# Tuning a minibinder against a Selenomonadaceae sensory transduction regulator

The starting design was a helical minibinder of 67 residues, seated against a helix and the neighboring strand and loops of its target, a bacterial sensory transduction regulator from Selenomonadaceae. All structures and binding effects here were computed, not measured.

Target sequence: MAEEKKGVETNTKALQFQEFLMENEIDVFSTESTDDARQTVIFRSRIEACGQILPMAIFIDTSIFTIIRTQIIAALPADRQPRIKAYLNELNLRFKIFKYYMRDDGTVFLEVCLPFVDETFDSKMVQLILSVIVQHLEDTYEEIMGHIWGGE

Starting binder: EDIRAFVESMSPEEVVELAKQFVSDEIEKKILEKIKEIVKSSSDPNEVRKKILKELLKVFRPDPDEQ

Predicted structure:
Amino acid sequence: MAEEKKGVETNTKALQFQEFLMENEIDVFSTESTDDARQTVIFRSRIEACGQILPMAIFIDTSIFTIIRTQIIAALPADRQPRIKAYLNELNLRFKIFKYYMRDDGTVFLEVCLPFVDETFDSKMVQLILSVIVQHLEDTYEEIMGHIWGGE
Amino acid sequence: EDIRAFVESMSPEEVVELAKQFVSDEIEKKILEKIKEIVKSSSDPNEVRKKILKELLKVFRPDPDEQ
């Protein structure tokens, strides 16, 4: 009598992305499995933009959503936060797919969320969008830093 | 370890093929046509890729006429 495995949800998108990285000999990510309800796998790396090293991560879980999150700047002092939040709103108006936001501790992130419906996950599309993010930051990071530190 | 080698491993031709998935209206079609012309240049592939990505970023911006 054959045994059936029950109750295990496999994160096939993360497996596809891991296999894609191996096949292309990409070793710039560290990988962490979180063993949560959606079996999230976190692929961590860094983006260099305008001489700054920005931590980033790709979150792939069993939902249709893949998330790419980049830390733009570490916790800002409370007295800078209101003005910077206003500027982040302006950035969000400027771009269709970028979500700039500040957490309660003043840390600023840039986030992109990719929906992959009906088994449409595509590791190359994740790679392309990451390329777009890098180019966007190379074009825009000096402007962002000017708004953060240039308060006059 | 920075992701530059990863993003640079995608050829300009691969970028164009994927970019077609974003084309839905006449403005985006014009951007895609410009991207295809950039690919035909015989320039350094890294510079070609940067030019393509800058054009593709225009797809991710609101149209000027929507103000």
């Amino acid at each position: 009598m054959a045994e059936e495995k029950k109750g295990v949800e496999t994160n096939t998108k993360a497996l596809q992305f891991q296999e894609f990285l191996m096949e292309n000999e990409i070793d710039v990510f560290s990988t962490e499995s979180t063993d949560d309800a959606r079996q999230t796998v976190i692929f961590r790396s860094r983006i260099e933009a305008c001489g700054q090293i920005l931590p980033m991560a790709i979150f792939i879980d069993t939902s249709i959503f893949t998330i790419i999150r980049t830390q733009i700047i570490a916790a800002l002092p409370a007295d800078r936060q209101p003005r910077i939040k206003a500027y982040l709103n302006e950035l969000n108006l400027r771009f269709k797919i970028f979500k700039y936001y500040m957490r309660d501790d003043g840390t600023v992130f840039l986030e992109v969320c990719l929906p992959f419906v009906d088994e449409t996950f595509d590791s190359k599309m994740v790679q392309l969008i990451l390329s777009v993010i890098v180019q966007h930051l190379e074009d825009t990071y000096e402007e962002i830093m000017g708004h953060i530190w240039g308060g006059e | 370890e920075d992701i530059r080698a990863f993003v640079e491993s995608m050829s300009p031709e691969e970028v164009v093929e994927l970019a077609k998935q974003f084309v839905s209206d006449e403005i985006e079609k014009k951007i895609l046509e410009k991207i295809k012309e950039i690919v035909k240049s015989s320039s350094d592939p890294n510079e070609v890729r940067k030019k393509i990505l800058k054009e593709l970023l225009k797809v991710f911006r609101p149209d000027p006429d929507e103000q």

Binder helix 1 set I3 and F6 into a hydrophobic patch around target F29 and L130. Helix 2 covered target K124, M125 and L128. Helix 4 ran past target V132 and Q135 to the target loop spanning F95 to F98.

## Hydrophobic contacts along helices 1, 2 and 4

The first design was I3T+L57V. Binder I3 had rested against target F29, I47, L130 and V134, and binder L57 against target F98, V132, Q135 and H136. The pair was predicted to render the binder less potent. No reliable pose emerged, so any explanation is an inference, but both mutations shortened hydrophobic side chains, and threonine brought a hydroxyl to a greasy site.

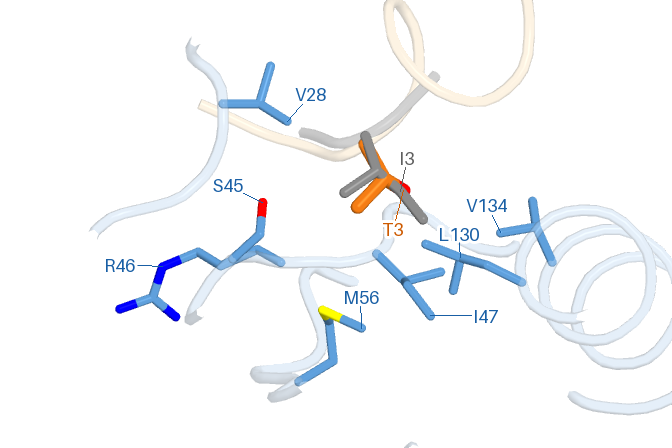
I3T near target I47, M56, L130 and V134, with the old side chain gray, the new one orange and target residues blue. Dashes in these pictures mark polar contacts in a single prediction; the description keeps to bonds found in a majority of the models.

In E14Y+V15F, binder E14 had formed a salt bridge with target K124, while V15 had touched target L128. In the model, the mutations appeared to impair binding. The binder's placement was uncertain, though tyrosine could not supply the lost charge and phenylalanine may have been too bulky.

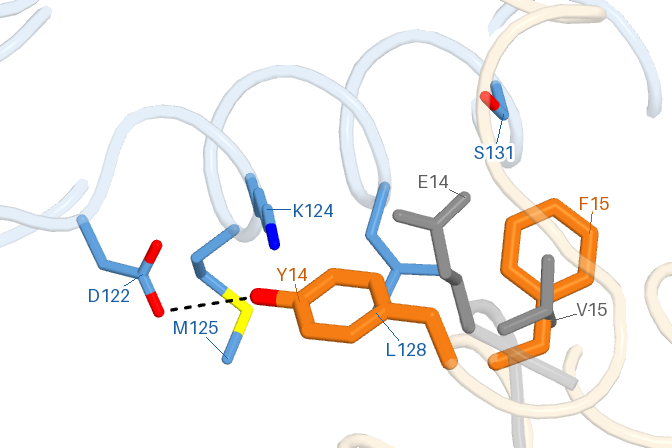
E14Y+V15F beside target K124, M125 and L128.

Next came L18H+K54Y. Binder L18 had lain across target K124, M125 and L128, and K54 had touched target Q135 while pairing with D139. This form was predicted to perform worse than the best design so far, still the starting sequence. It gave no dependable pose. A polar ring in place of leucine, the loss of the salt bridge, or both could have been responsible.

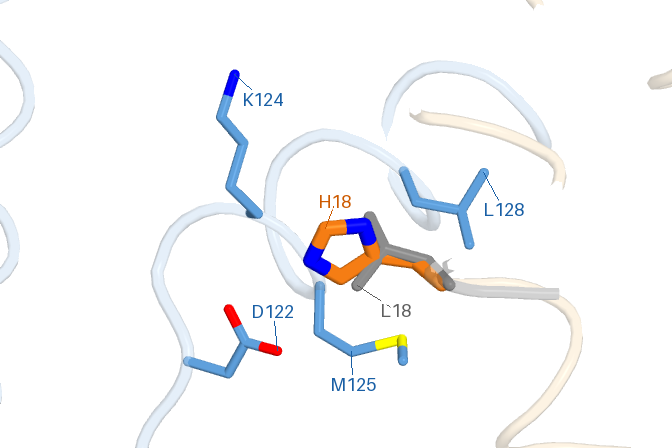
L18H with target D122, K124, M125 and L128.

I3H+V59D changed the binder's isoleucine in the hydrophobic patch along with V59, whose backbone had hydrogen-bonded to target K96. Engineered into the starting design, the mutations greatly loosened predicted binding. The complex could not be modelled with confidence. Histidine plausibly suited the nonpolar patch poorly, and aspartate, a weak helix former, may have unsettled helix 4.

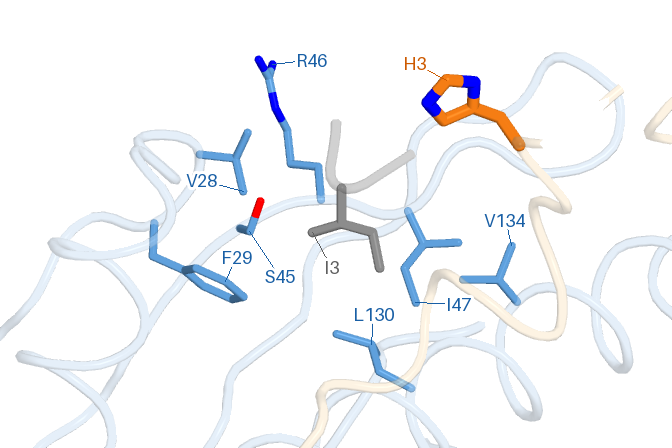
I3H laid onto the earlier design's pose, among target F29, I47, L130 and V134.

I3V+M10I varied the same isoleucine together with binder M10, a loop residue that had contacted target K124, Q127 and L128. When modelled, this pair appeared to enhance binding, and it became the best design so far. V3 kept the backbone hydrogen bond to target R46 and the packing against target F29, I47 and L130, trading V134 for M56. I10 retained target Q127 and L128, while binder L53 lost touch with target V132. Compact, branched hydrophobic side chains may have fitted more neatly, though neither mutation could be credited alone.

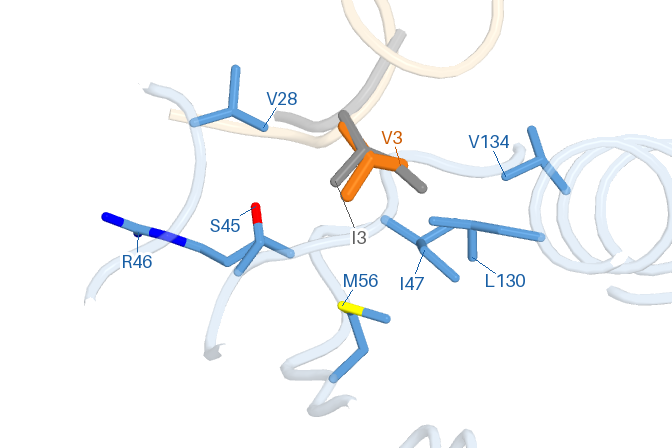
I3V among target R46, I47, M56, L130 and V134.

## Helix 4 and the target loop around K96

With V3 and I10 carried forward, K50Y+V59W altered binder residues that had only grazed target Q135 and K96, respectively. The mutations were predicted to make the binder far less potent. There was no trustworthy pose, and such faint original contacts did not explain the drop. The large rings may have disturbed how helix 4 sat.

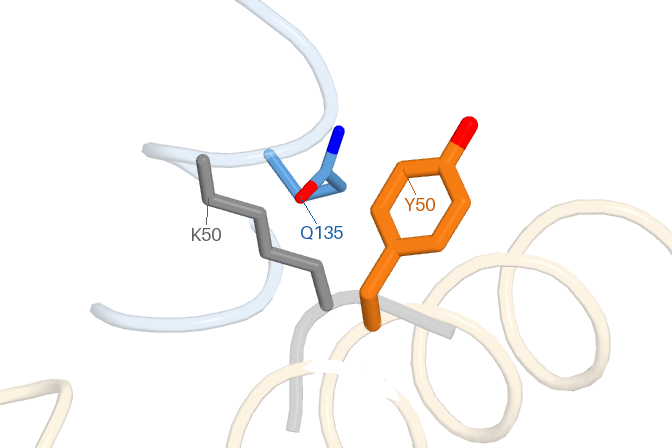
K50Y beside target Q135.

In F60Q+R61W, binder F60 had nestled against target I97 and V132 and shared a backbone hydrogen bond with K96, while binder R61 had leaned on target F95. The pair appeared to impair computed binding severely, leaving the bound arrangement unresolved. Glutamine could in principle keep a backbone bond, so lost aromatic packing or the added bulk of tryptophan seemed likelier causes.

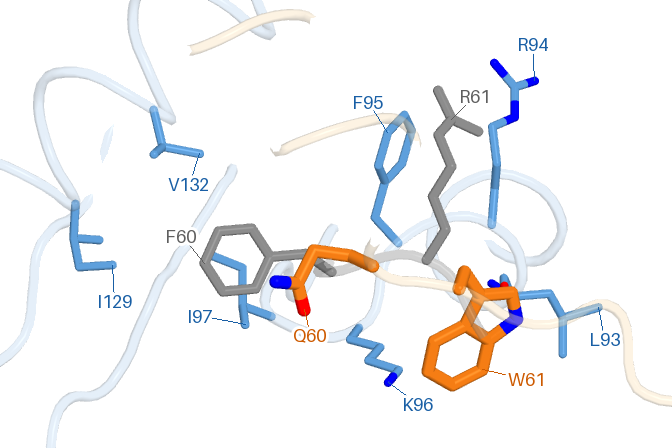
F60Q+R61W near target F95, K96, I97 and V132.

L57Y+V59A replaced the binder leucine lodged among target F98, V132, Q135 and H136, plus the valine that skimmed target K96. This form was predicted to perform far worse than the best design so far. No clear pose was obtained. Tyrosine may have overfilled the leucine's site, although a structural role for binder V59 was also possible.

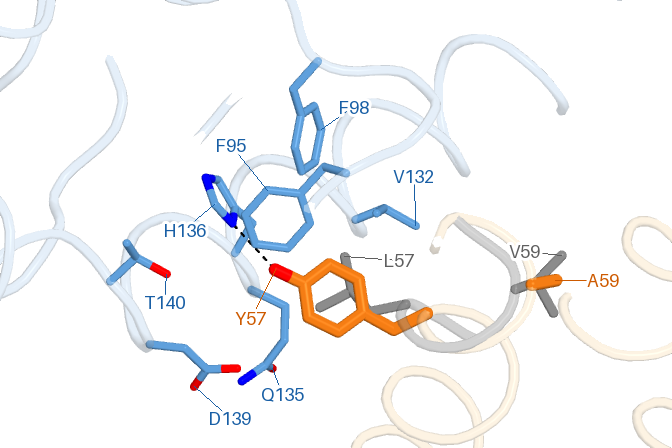
L57Y+V59A with target F95, F98, V132, Q135 and H136.

## The N-terminus and helices 1 and 2

The next design was E1S+V15I. Binder E1 had touched target V28 and made a backbone hydrogen bond to S45, and binder V15 had sat on target L128. Built into the best design so far, the mutations greatly tightened predicted binding, and both were carried forward.

S1 only brushed target D27, V28, S45 and R46, while I15 stayed on target L128. Binder E28 gained a salt bridge to target K96, binder R4 lost its bridge to target E138, and binder Q21 eased away from target M125. These contacts did not readily explain so large a gain. Isoleucine may have filled space without phenylalanine's bulk, or removing glutamate may have eased repulsion near target D27.

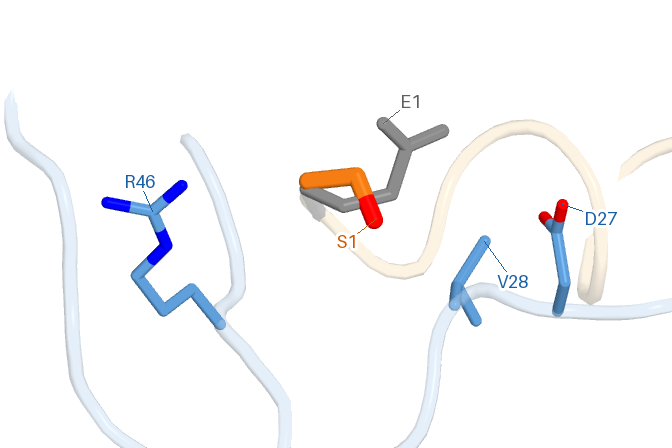
E1S near target D27, V28 and R46.

In D2N+V7I, binder D2 had lain against target R46, close to the like charge of target E48, and V7 had met target L130 and S131. The modelled pair appeared to leave binding about the same and was not kept. N2 still touched target R46, and I7 additionally reached target V134. Removing a repulsion and adding a contact brought no net benefit, perhaps because the effects were small or offset by crowding.

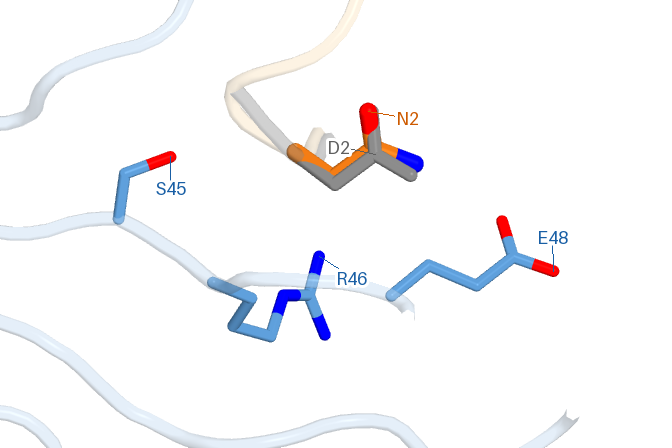
D2N beside target S45, R46 and E48.

Q21R+E66Q changed a helix 2 residue in marginal contact with target M125 and a tail residue just within reach of target K96. The pair was predicted to render the binder less potent. Yet R21 formed a salt bridge with target D122, and binder F22 picked up target L128, while Q66 made no lasting contact. An exposed salt bridge often yields little, and both mutations made the binder more positive near target lysines, which may have cost more.

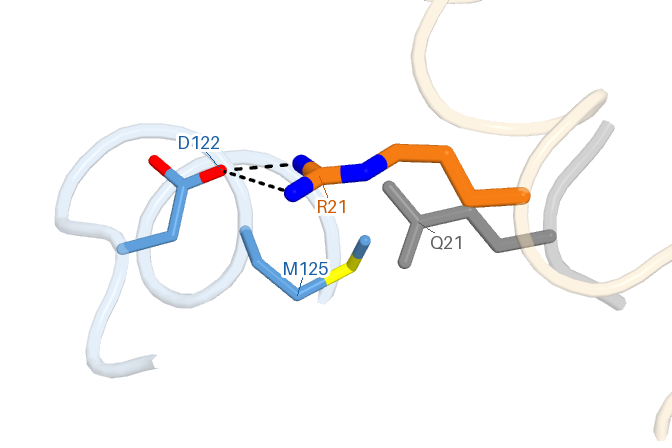
Q21R with target D122 and M125.

## The helix 4 face and the N-terminal edge

D2N+F60L combined the change beside target R46 with replacement of the binder ring that had covered target I97 and V132. In the model, it appeared to impair binding greatly. L60 kept the backbone bond to target K96 and the contact with I97, but no longer reached V132. N2 stayed on target R46, and new contacts from binder S1 to target V28 and binder F22 to target L128 did not compensate. Since D2N had been tolerated alongside V7I, the shorter reach of leucine was the likelier cause.

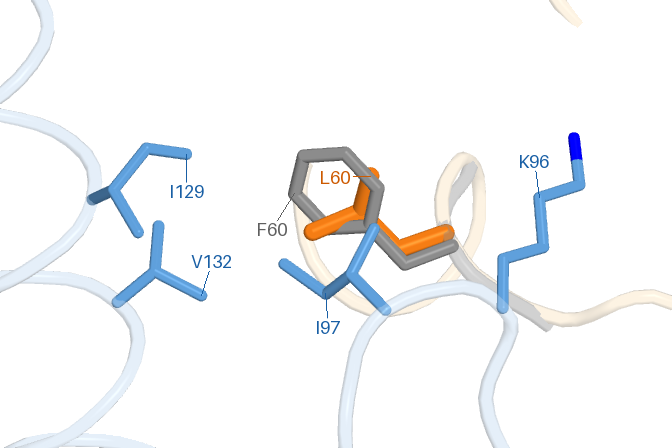
F60L among target K96, I97, I129 and V132.

L56M+F60L paired that same ring replacement with a mutation of binder L56, which had rested on target L128. This form was computed to perform far worse than the best design so far. M56 preserved that contact, while L60 again fell short of target V132. A similar result with a different partner strengthened the case that the ring mattered.

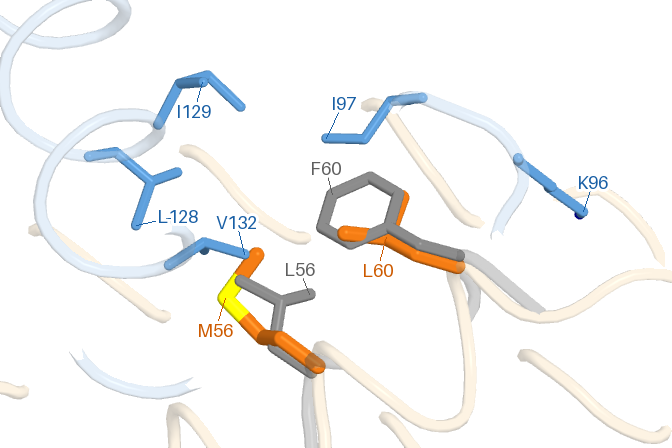
L56M+F60L near target K96, I97, L128 and V132.

In S1Q+S9Q, binder S1 had hovered near target D27, V28, S45 and R46, and S9 had hydrogen-bonded to target Q127. Introduced into the best design so far, the mutations roughly preserved predicted binding and were not adopted. Q1 hydrogen-bonded to target R46 and, through its backbone, to S45. Q9 switched to the backbone of target N24 and touched I26, and binder R4 regained target E138. These polar contacts at the rim probably did little more than replace bonds to water.

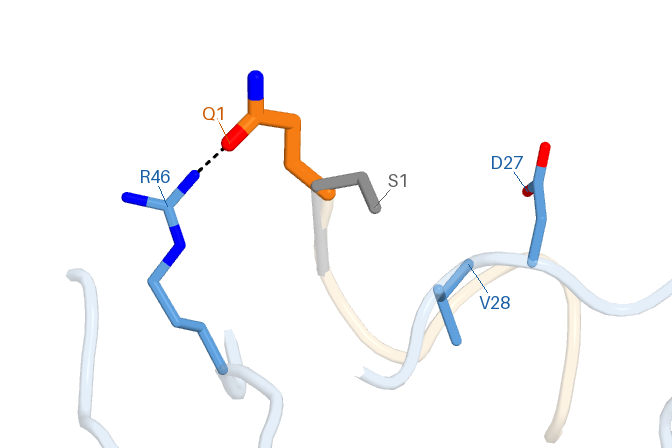
S1Q beside target D27, V28 and R46.

D2M+L53S changed the binder aspartate next to target R46 and the leucine that had lain over target S131 and Q135. Once modelled, the pair appeared to impair binding heavily, with no convincing pose. Serine would have removed much of the packing surface at position 53 and might have weakened helix 4, though methionine's share was unknown.

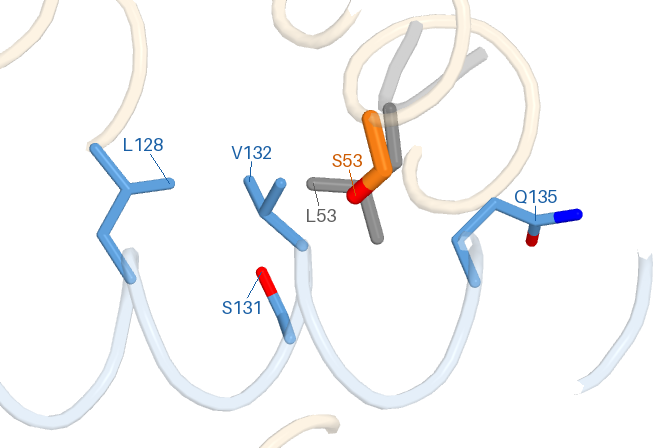
L53S with target L128, S131, V132 and Q135.

L56V+F60L altered the binder's leucine on target L128 and its phenylalanine on target I97 and V132. The mutations were predicted to leave the binder far less potent. V56 lost target L128 and only grazed V132, and L60 again lacked the V132 contact, although binder F22 gained target L128. Shrinking both side chains probably left this face underpacked.

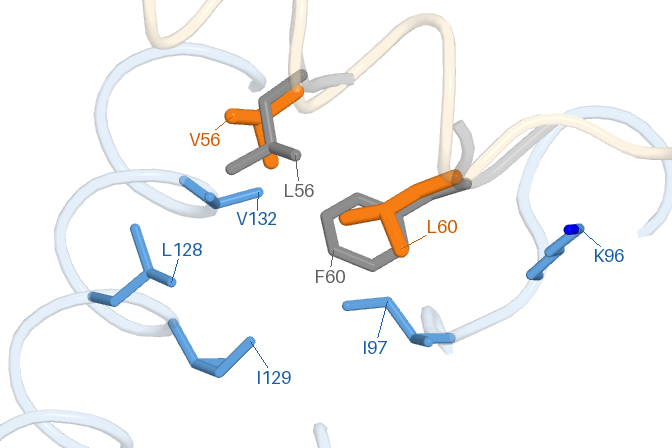
L56V+F60L near target K96, I97, L128 and V132.

## The whole interface

The best design overall was E1S+I3V+M10I+V15I. It was predicted to bind far better than the start, and its interface was modelled with confidence.

Final binder: SDVRAFVESISPEEIVELAKQFVSDEIEKKILEKIKEIVKSSSDPNEVRKKILKELLKVFRPDPDEQ

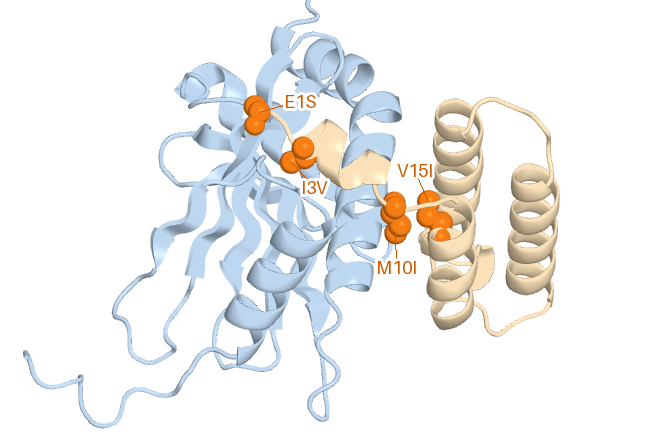
The whole final complex, with the target pale blue, the binder pale orange and side chains that differ from the start as orange spheres.

The predictions favored a closely fitted hydrophobic face. On the binder, that meant valine at position 3 and isoleucine at 10 and 15, facing target I47, L128 and L130, together with serine at position 1. These mutations arrived in pairs, so their separate contributions remained unknown. Binder F6, lodged among target F17, F20 and F29, looked like an anchor but was never varied.

On helix 4, the predictions favored leucines at 53, 56 and 57 and, most clearly, phenylalanine at 60, which spanned target I97 and V132 where leucine could not. The best design also retained binder L18 and V59, with salt bridges from binder R4, E14, E28 and K54 to target E48, K124, K96 and D139, respectively.

The modelled results argued against polar residues at the hydrophobic positions, shorter side chains on helix 4, and new bulky aromatics in or beside the interface. Extra hydrogen bonds and salt bridges at the rim were no guarantee of better predicted binding.